Side-chain replacements in a minibinder against a bacterial universal stress protein

The starting design is a 63-residue minibinder that lays its second strand alongside a strand of its target, a bacterial member of the universal stress protein family. The structures and binding effects described here come from computed models of the complex, not from measurement.

Target sequence: MKFSKIMVGVEESPDALKAFHYAIQKAKEEQAELVIVSILEEKEINVYQSLDKNYWQEQLAKLEKQTEKYQQEALANGIDKVSVIVNEGNPGELIINKLIPLNKPDLLIIGSKSTSKLKSFFGSQAAYMARYAPISVMIIR

Starting design: SMAYEVTIDGIHEGIPITVILMFPQKPGMTKEDAIQEGKDFLKSIGFIDMEATVEDVEKPDNQ

In silico complex, binder last:
């Protein structure tokens, strides 16, 4: 079994870097293309913040800049082909229903998004993606 | 389409990782064959302490 195109979901959190760094090593070993996906999540928020055009644009620009840094890091580590995708919405739904069909990766790498160290605890997004992904998934704990 | 979904909990380079491998069902391929193929693959890339389960699943054909 060999992977040619690896998609990694990177969330805006310190723990997301573990999955990203593993994905770099895996893509290097497989000589695979790497697709870095960052999604600005609409979470439970203050109504005024959600309607503030400047706040939303700031968060999106921050995510875009951070994702560019991840791309540059992957290229510096010897990955020949690295692309980035920055979207807004629900990560699990976007990745499963839109991004995988459009980009056709053969491996998805994601973090667990759990503060628990128990193997049985996955974040709801990771659990959704593991259950419904049409491709192989690695969940980095 | 029908697949064997093999879930393997293991350690790679000191990192605990849950791997879900999808094997399209082929004539003559058993659940035990899918587990062994998954374990052999992960072992070949350095996984240790592997525990595996398998189930029949129906997954969308996006590949």
């Amino acid at each position: 079994m060999k992977f040619s195109k690896i998609m990694v979901g990177v969330e805006e959190s310190p723990d997301a870097l573990k999955a990203f760094h593993y994905a770099i090593q895996k893509a290097k070993e497989e000589q695979a293309e790497l697709v870095i996906v960052s999604i600005l999540e609409e979470k439970e928020i203050n109504v005024y913040q959600s309607l503030d055009k400047n706040y939303w644009q700031e968060q999106l620009a921050k995510l875009e800049k951070q994702t560019e840094k991840y791309q540059q890091e992957a290229l510096a580590n010897g990955i020949d082909k690295v692309s980035v995708i920055v979207n807004e919405g629900n990560p699990g739904e976007l990745i499963i229903n839109k991004l995988i069909p459009l980009n056709k990766p053969d491996l998805l790498i994601i973090g667990s998004k759990s503060t628990s160290k128990l193997k049985s605890f996955f974040g709801s997004q990771a659990a959704y993606m593991a259950r419904y992904a049409p491709i192989s998934v690695m969940i980095i704990r | 389409s029908m697949a064997y979904e093999v879930t393997i909990d293991g350690i790679h380079e000191g990192i605990p990782i849950t791997v879900i491998l999808m094997f399209p069902q082929k004539p003559g391929m058993t659940k035990e064959d899918a587990i062994q193929e998954g374990k052999d693959f992960l072992k070949s890339i350095g996984f240790i302490d592997m525990e595996a389960t398998v189930e029949d699943v129906e997954k969308p054909d996006n590949q």

Binder Pro16, Thr18 and Ile20 form backbone hydrogen bonds with target Arg141, Ile139 and Val137. Beside this pairing, binder His12 and Ile17 meet target Tyr22, while Phe41 on the binder's helix rests against target Met1 and Phe3. Each trial alters the best binder so far, called the parent.

What do Asp9Glu, Phe41Pro and Lys59Arg do together? Asp9 has no steady partner, Phe41 touches target Met1 and Phe3, and Lys59 hydrogen-bonds to the backbone of target Ala133. Predicted affinity falls, and the binder cannot be placed reliably. Proline may disrupt the helix, though its effect is not isolated.

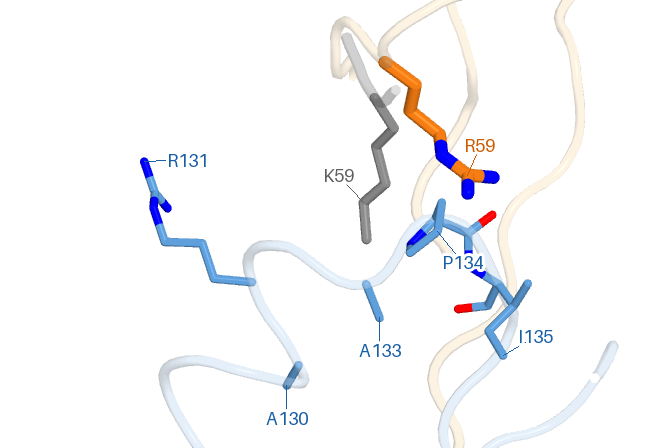
Lys59Arg is overlaid on the parent's pose near target Ala133 and Pro134, with the old side chain gray, the new one orange and target residues blue. These views use one predicted model apiece and draw its polar contacts as dashes; the text counts only contacts that most of the models share.

How do Ile20Ser, Phe23Val and Phe47Met fare? Ile20 lies against target Val137 and Ile139, Phe23 meets target Met1, and Phe47 grazes target Tyr22. The set is predicted to be deleterious. No dependable binding arrangement emerges, perhaps because the smaller side chains cover less nonpolar surface.

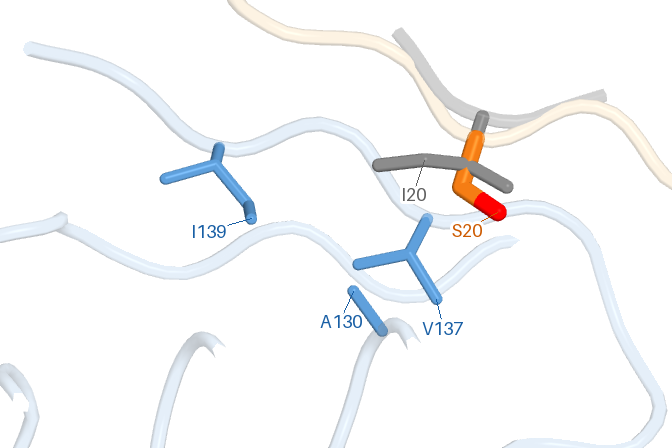
Ile20Ser is shown with target Ala130, Val137 and Ile139.

What follows from His12Leu, Ile17Met and Gln63Trp? His12 hydrogen-bonds to target Tyr22, Ile17 touches that ring and target Ile140, and the terminal Gln63 brushes target Lys104. Predicted affinity falls. The complex is too uncertain to interpret, although leucine cannot supply histidine's hydrogen bond.

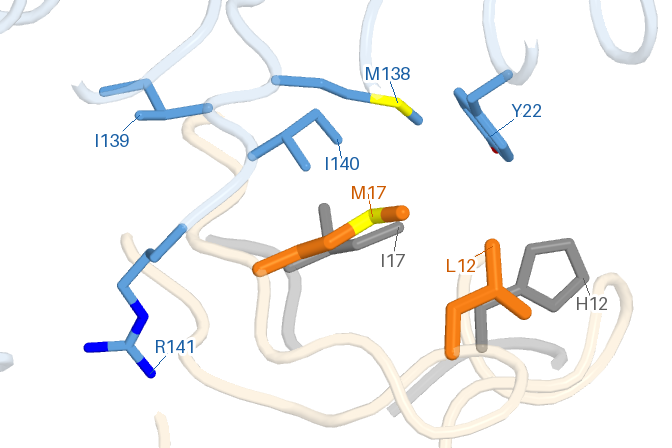
Ile17Met and His12Leu appear near target Tyr22 and Ile140.

What if the replacements are His12Trp, Val19Ile and Lys59Tyr? The old residues contact target Tyr22, Met138 and Ala133, respectively. This combination is predicted to be deleterious and leaves the binder's position unsettled. All three add bulk, so crowding is a possible cause.

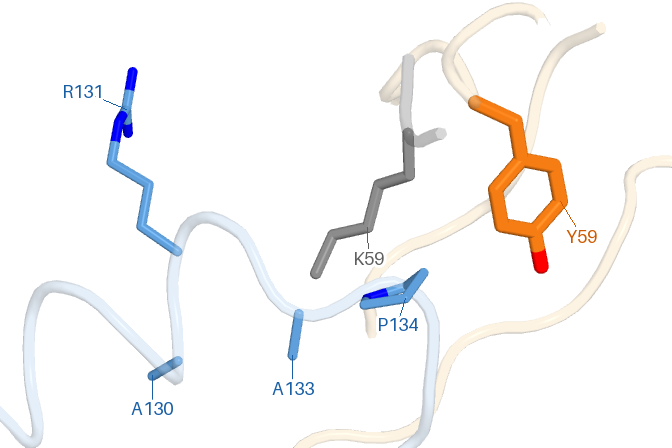
Lys59Tyr is laid onto the parent's pose beside target Ala133 and Pro134.

How does the parent respond to Ile20Gln, Leu21Phe and Phe41Val? Ile20 covers target Val137 and Ile139, Leu21 skims target Met1 and Ser136, and Phe41 meets target Met1 and Phe3. Modelled affinity falls, with no trustworthy placement. A polar group at position 20 or the missing ring at 41 could weaken hydrophobic packing.

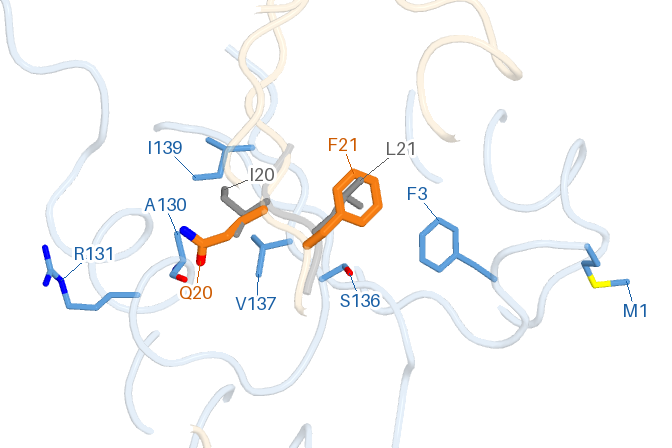
Ile20Gln and Leu21Phe are drawn with target Met1, Ser136, Val137 and Ile139.

What does Phe41Tyr do alone? The old ring reaches from the binder's helix to target Met1 and Phe3. Predicted affinity rises sharply, and this variant becomes the parent. Tyrosine keeps both contacts and adds hydrogen bonds to target Lys26 and Glu30, while binder Ile20 loses touch with target Ile139. The hydroxyl probably explains the gain, since it can both donate and accept hydrogen bonds at the polar rim of a nonpolar patch.

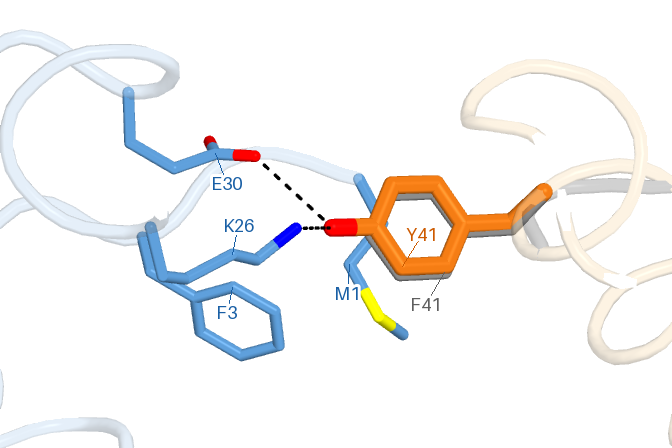
Phe41Tyr is shown among target Met1, Phe3, Lys26 and Glu30.

What about His12Tyr, on the first strand? Histidine both leans on and hydrogen-bonds to target Tyr22. The replacement is predicted to be strongly deleterious. No reliable complex is available to explain why, but the longer side chain may not fit where histidine makes its bond.

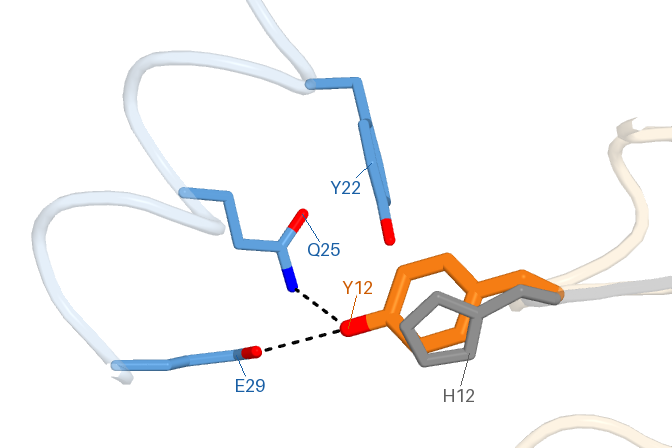
His12Tyr appears with target Tyr22, Gln25 and Glu29.

How does Tyr41Leu compare with the parent? Tyr41 links target Met1 and Phe3 with target Lys26 and Glu30. Predicted affinity falls steeply, and the binder's placement becomes uncertain. Leucine offers neither ring nor hydroxyl, suggesting that hydrophobicity alone is insufficient here.

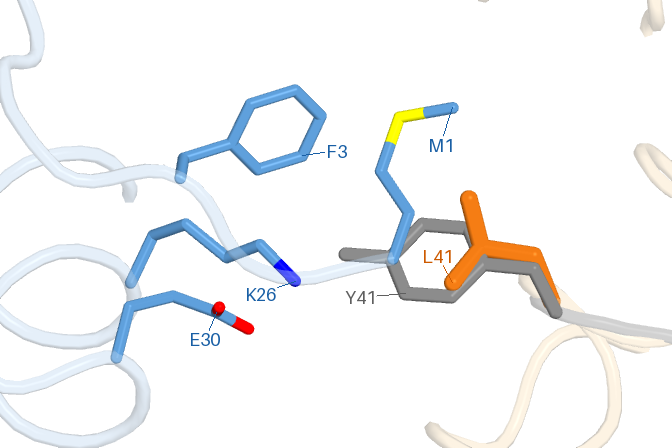
Tyr41Leu is drawn beside target Met1, Phe3, Lys26 and Glu30.

What comes of Ser1Met, Val19Ile and Phe23Ile? Ser1 makes no lasting contact, Val19 touches target Met138, and Phe23 touches target Met1. Together they are predicted to be deleterious. Position 1 stays free and Ile19 keeps its partner, but Ile23 has none, and binder Ile20 trades target Ala130 for Ile139. Lost packing or extra bulk at position 19 may contribute.

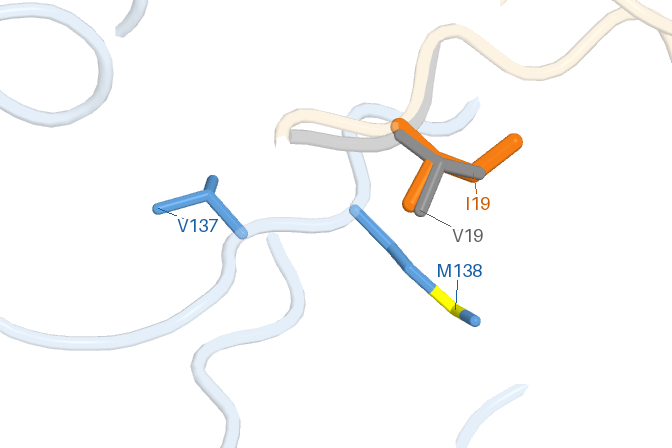
Val19Ile is shown against target Val137 and Met138.

Where do Ile17Phe, Val19Ile and Tyr41His lead? The two strand residues cover target Tyr22, Ile140 and Met138, while Tyr41 spans target Met1, Phe3, Lys26 and Glu30. There is a large fall in predicted affinity, with no well-defined complex. Histidine may be too short to reproduce tyrosine's bonds, though the bulkier strand residues could also matter.

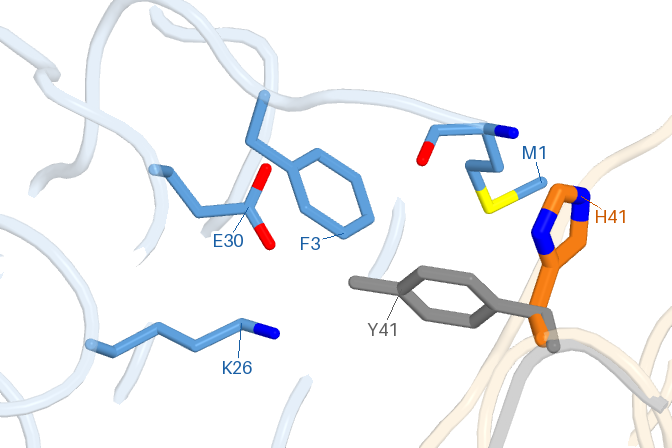
Tyr41His is superimposed on the parent's pose near target Met1, Phe3, Lys26 and Glu30.

What does the charge reversal Glu5Lys do? Glu5, on the first strand, only brushes target Ala130. The replacement is predicted to be beneficial and is carried forward. Lys5 hydrogen-bonds to the backbone of target Ala130 and Arg131, while binder Lys59 gives up its bonds to target Arg131 and Ala133. An amino group plausibly suits the carbonyl oxygens exposed near the end of this target helix.

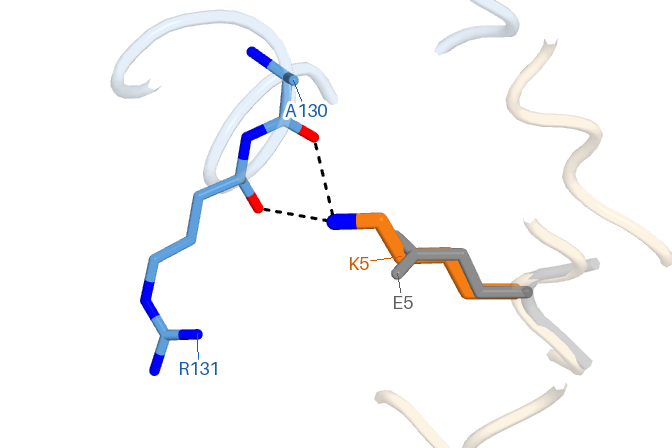
Glu5Lys appears beside target Ala130 and Arg131.

What happens with Phe23Leu, Lys39Leu and Lys59Leu? Phe23 rests on target Met1, Lys39 has no steady partner, and Lys59 now just grazes target Pro134. Predicted affinity rises, and all three enter the parent. Binder Leu59 and Pro60 settle against target Pro134, whereas Leu23 scarcely reaches target Met1 and Leu39 remains free. Nonpolar packing around the target proline is a likely reason, but no replacement is tested alone.

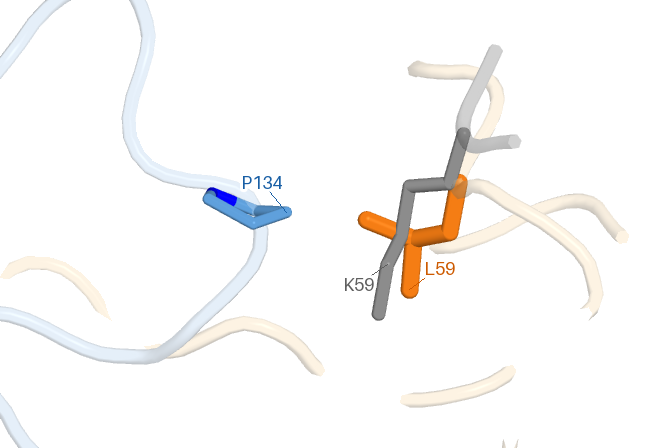
Lys59Leu is shown with target Pro134.

Do Pro16Glu, Ile17Met and Met22Ile alter the picture? Along the paired strand, Pro16 meets target Arg141, Ile17 meets target Tyr22 and Ile140, and Met22 meets target Pro134, Ile135 and Ser136. The set is predicted to be neutral, so the parent stays. The backbone bonds persist, binder Met17 adds target Met138 and binder Ile15 gains target Ile140, but binder positions 22 and 60 lose target Pro134. These gains and losses may cancel.

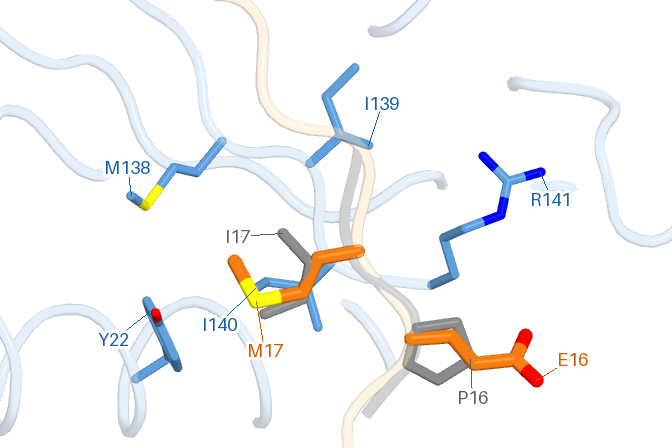
Ile17Met and Pro16Glu are drawn with target Tyr22, Met138, Ile140 and Arg141.

What is the effect of Lys5Arg? Lys5 bonds to the backbone of target Ala130 and Arg131. Predicted affinity is essentially unchanged, and lysine is retained. Arginine keeps only the bond to target Arg131 and sits near that residue's positive charge, yet it seems an adequate donor.

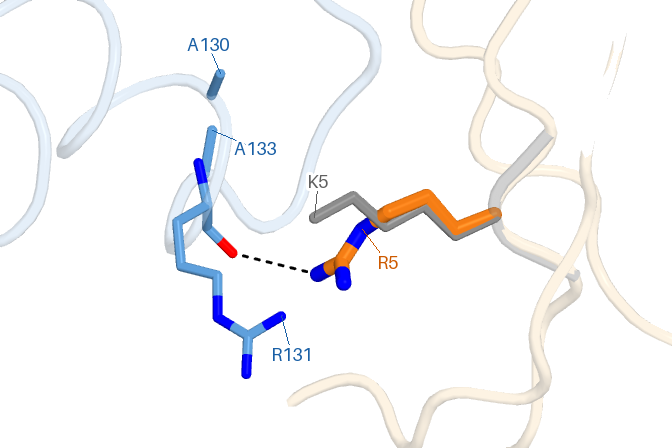
Lys5Arg appears near target Ala130, Arg131 and Ala133.

How does Phe47Ile fare? This loop phenylalanine makes only glancing contact with target Tyr22. The replacement is predicted to be deleterious. Isoleucine touches the same residue just as lightly, so the contacts do not explain the result.

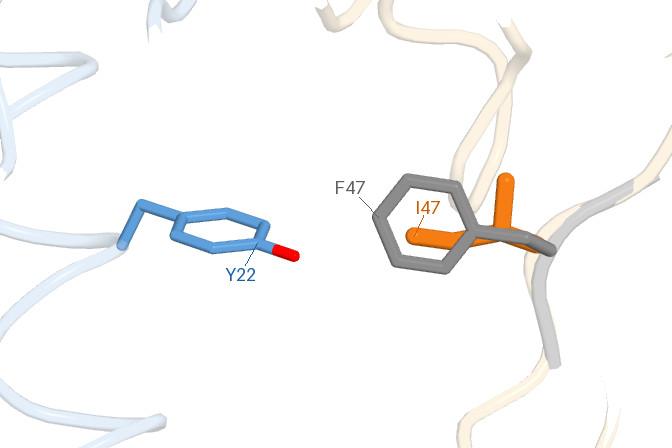
Phe47Ile is shown near target Tyr22.

What results from His12Lys, Ile17Met and Leu23Ile? His12 bonds to target Tyr22, Ile17 lies against target Tyr22 and Ile140, and Leu23 skims target Met1. The trio is predicted to be neutral and is not kept. Lys12 retains the packing without the hydrogen bond, Met17 adds target Met138, and Ile23 rests on target Met1. The extra packing may offset the missing bond.

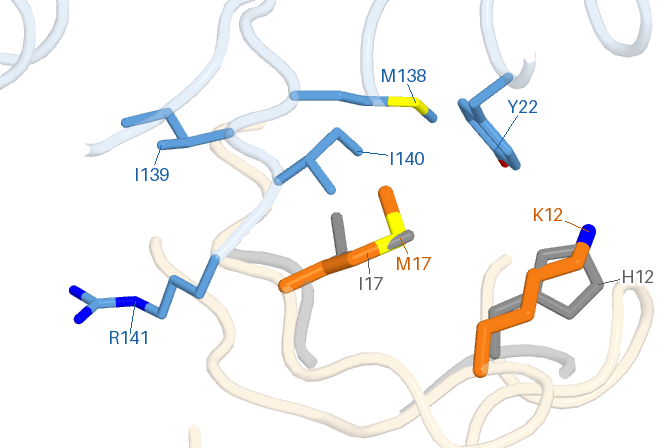
Ile17Met and His12Lys are drawn beside target Tyr22, Met138 and Ile140.

What do Pro16Trp, Ile20Trp and Tyr41Asp bring? Pro16 touches target Arg141, Ile20 touches target Ala130 and Val137, and Tyr41 now engages target Met1, Phe3 and Lys26. Predicted affinity falls a long way. Trp16 adds target Lys119, Trp20 adds target Phe122 and Ile139, and binder Ile17 and Leu42 gain target Met138 and Met1, respectively. Asp41, however, keeps only target Met1. Losing the tyrosine probably outweighs the added contacts, although the tryptophans may carry costs of their own.

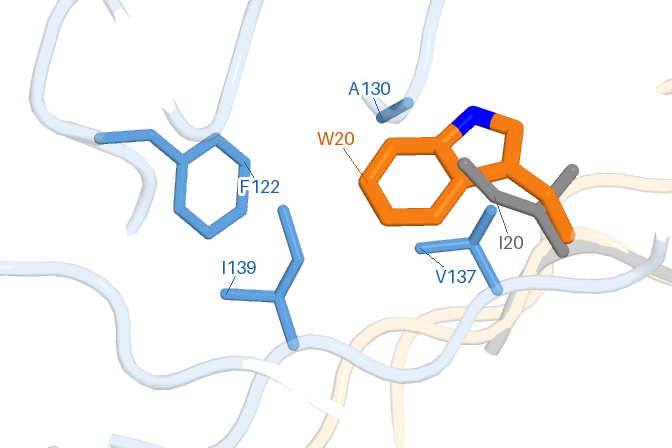
Ile20Trp appears with target Phe122, Ala130, Val137 and Ile139.

The best design overall carries Glu5Lys, Phe23Leu, Lys39Leu, Phe41Tyr and Lys59Leu. Its interface is confidently modelled, and its predicted affinity is far above that of the starting design.

Final design: SMAYKVTIDGIHEGIPITVILMLPQKPGMTKEDAIQEGLDYLKSIGFIDMEATVEDVELPDNQ

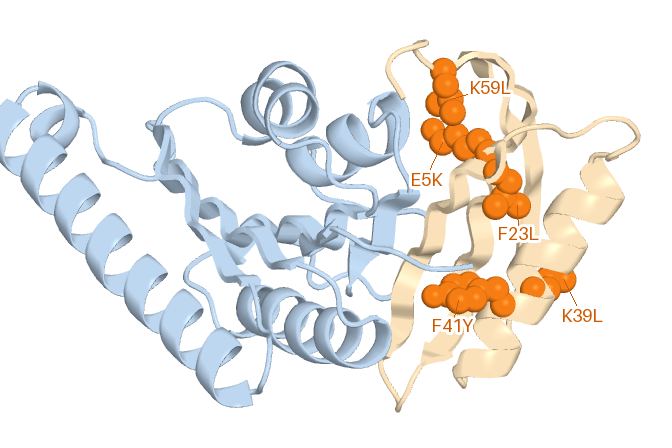
The whole final complex shows the target in pale blue and the binder in pale orange, with side chains that differ from the start as orange spheres.

Against this target, the predictions favor a binder strand paired with the target backbone from Val137 to Arg141, with nonpolar side chains at binder positions 17, 19, 20 and 22. The clearest preference is tyrosine at binder position 41, its ring against target Met1 and Phe3 and its hydroxyl within reach of target Lys26. They also favor lysine or arginine at position 5 to bond with the target backbone around Arg131 and, less certainly, leucine at position 59 against target Pro134.

The models argue against leucine at binder position 41, tyrosine in place of His12 and isoleucine in place of Phe47. Proline, valine, histidine or aspartate at 41, serine, glutamine or tryptophan at 20, and isoleucine at 19 also look unfavorable, though that evidence comes only from combined replacements.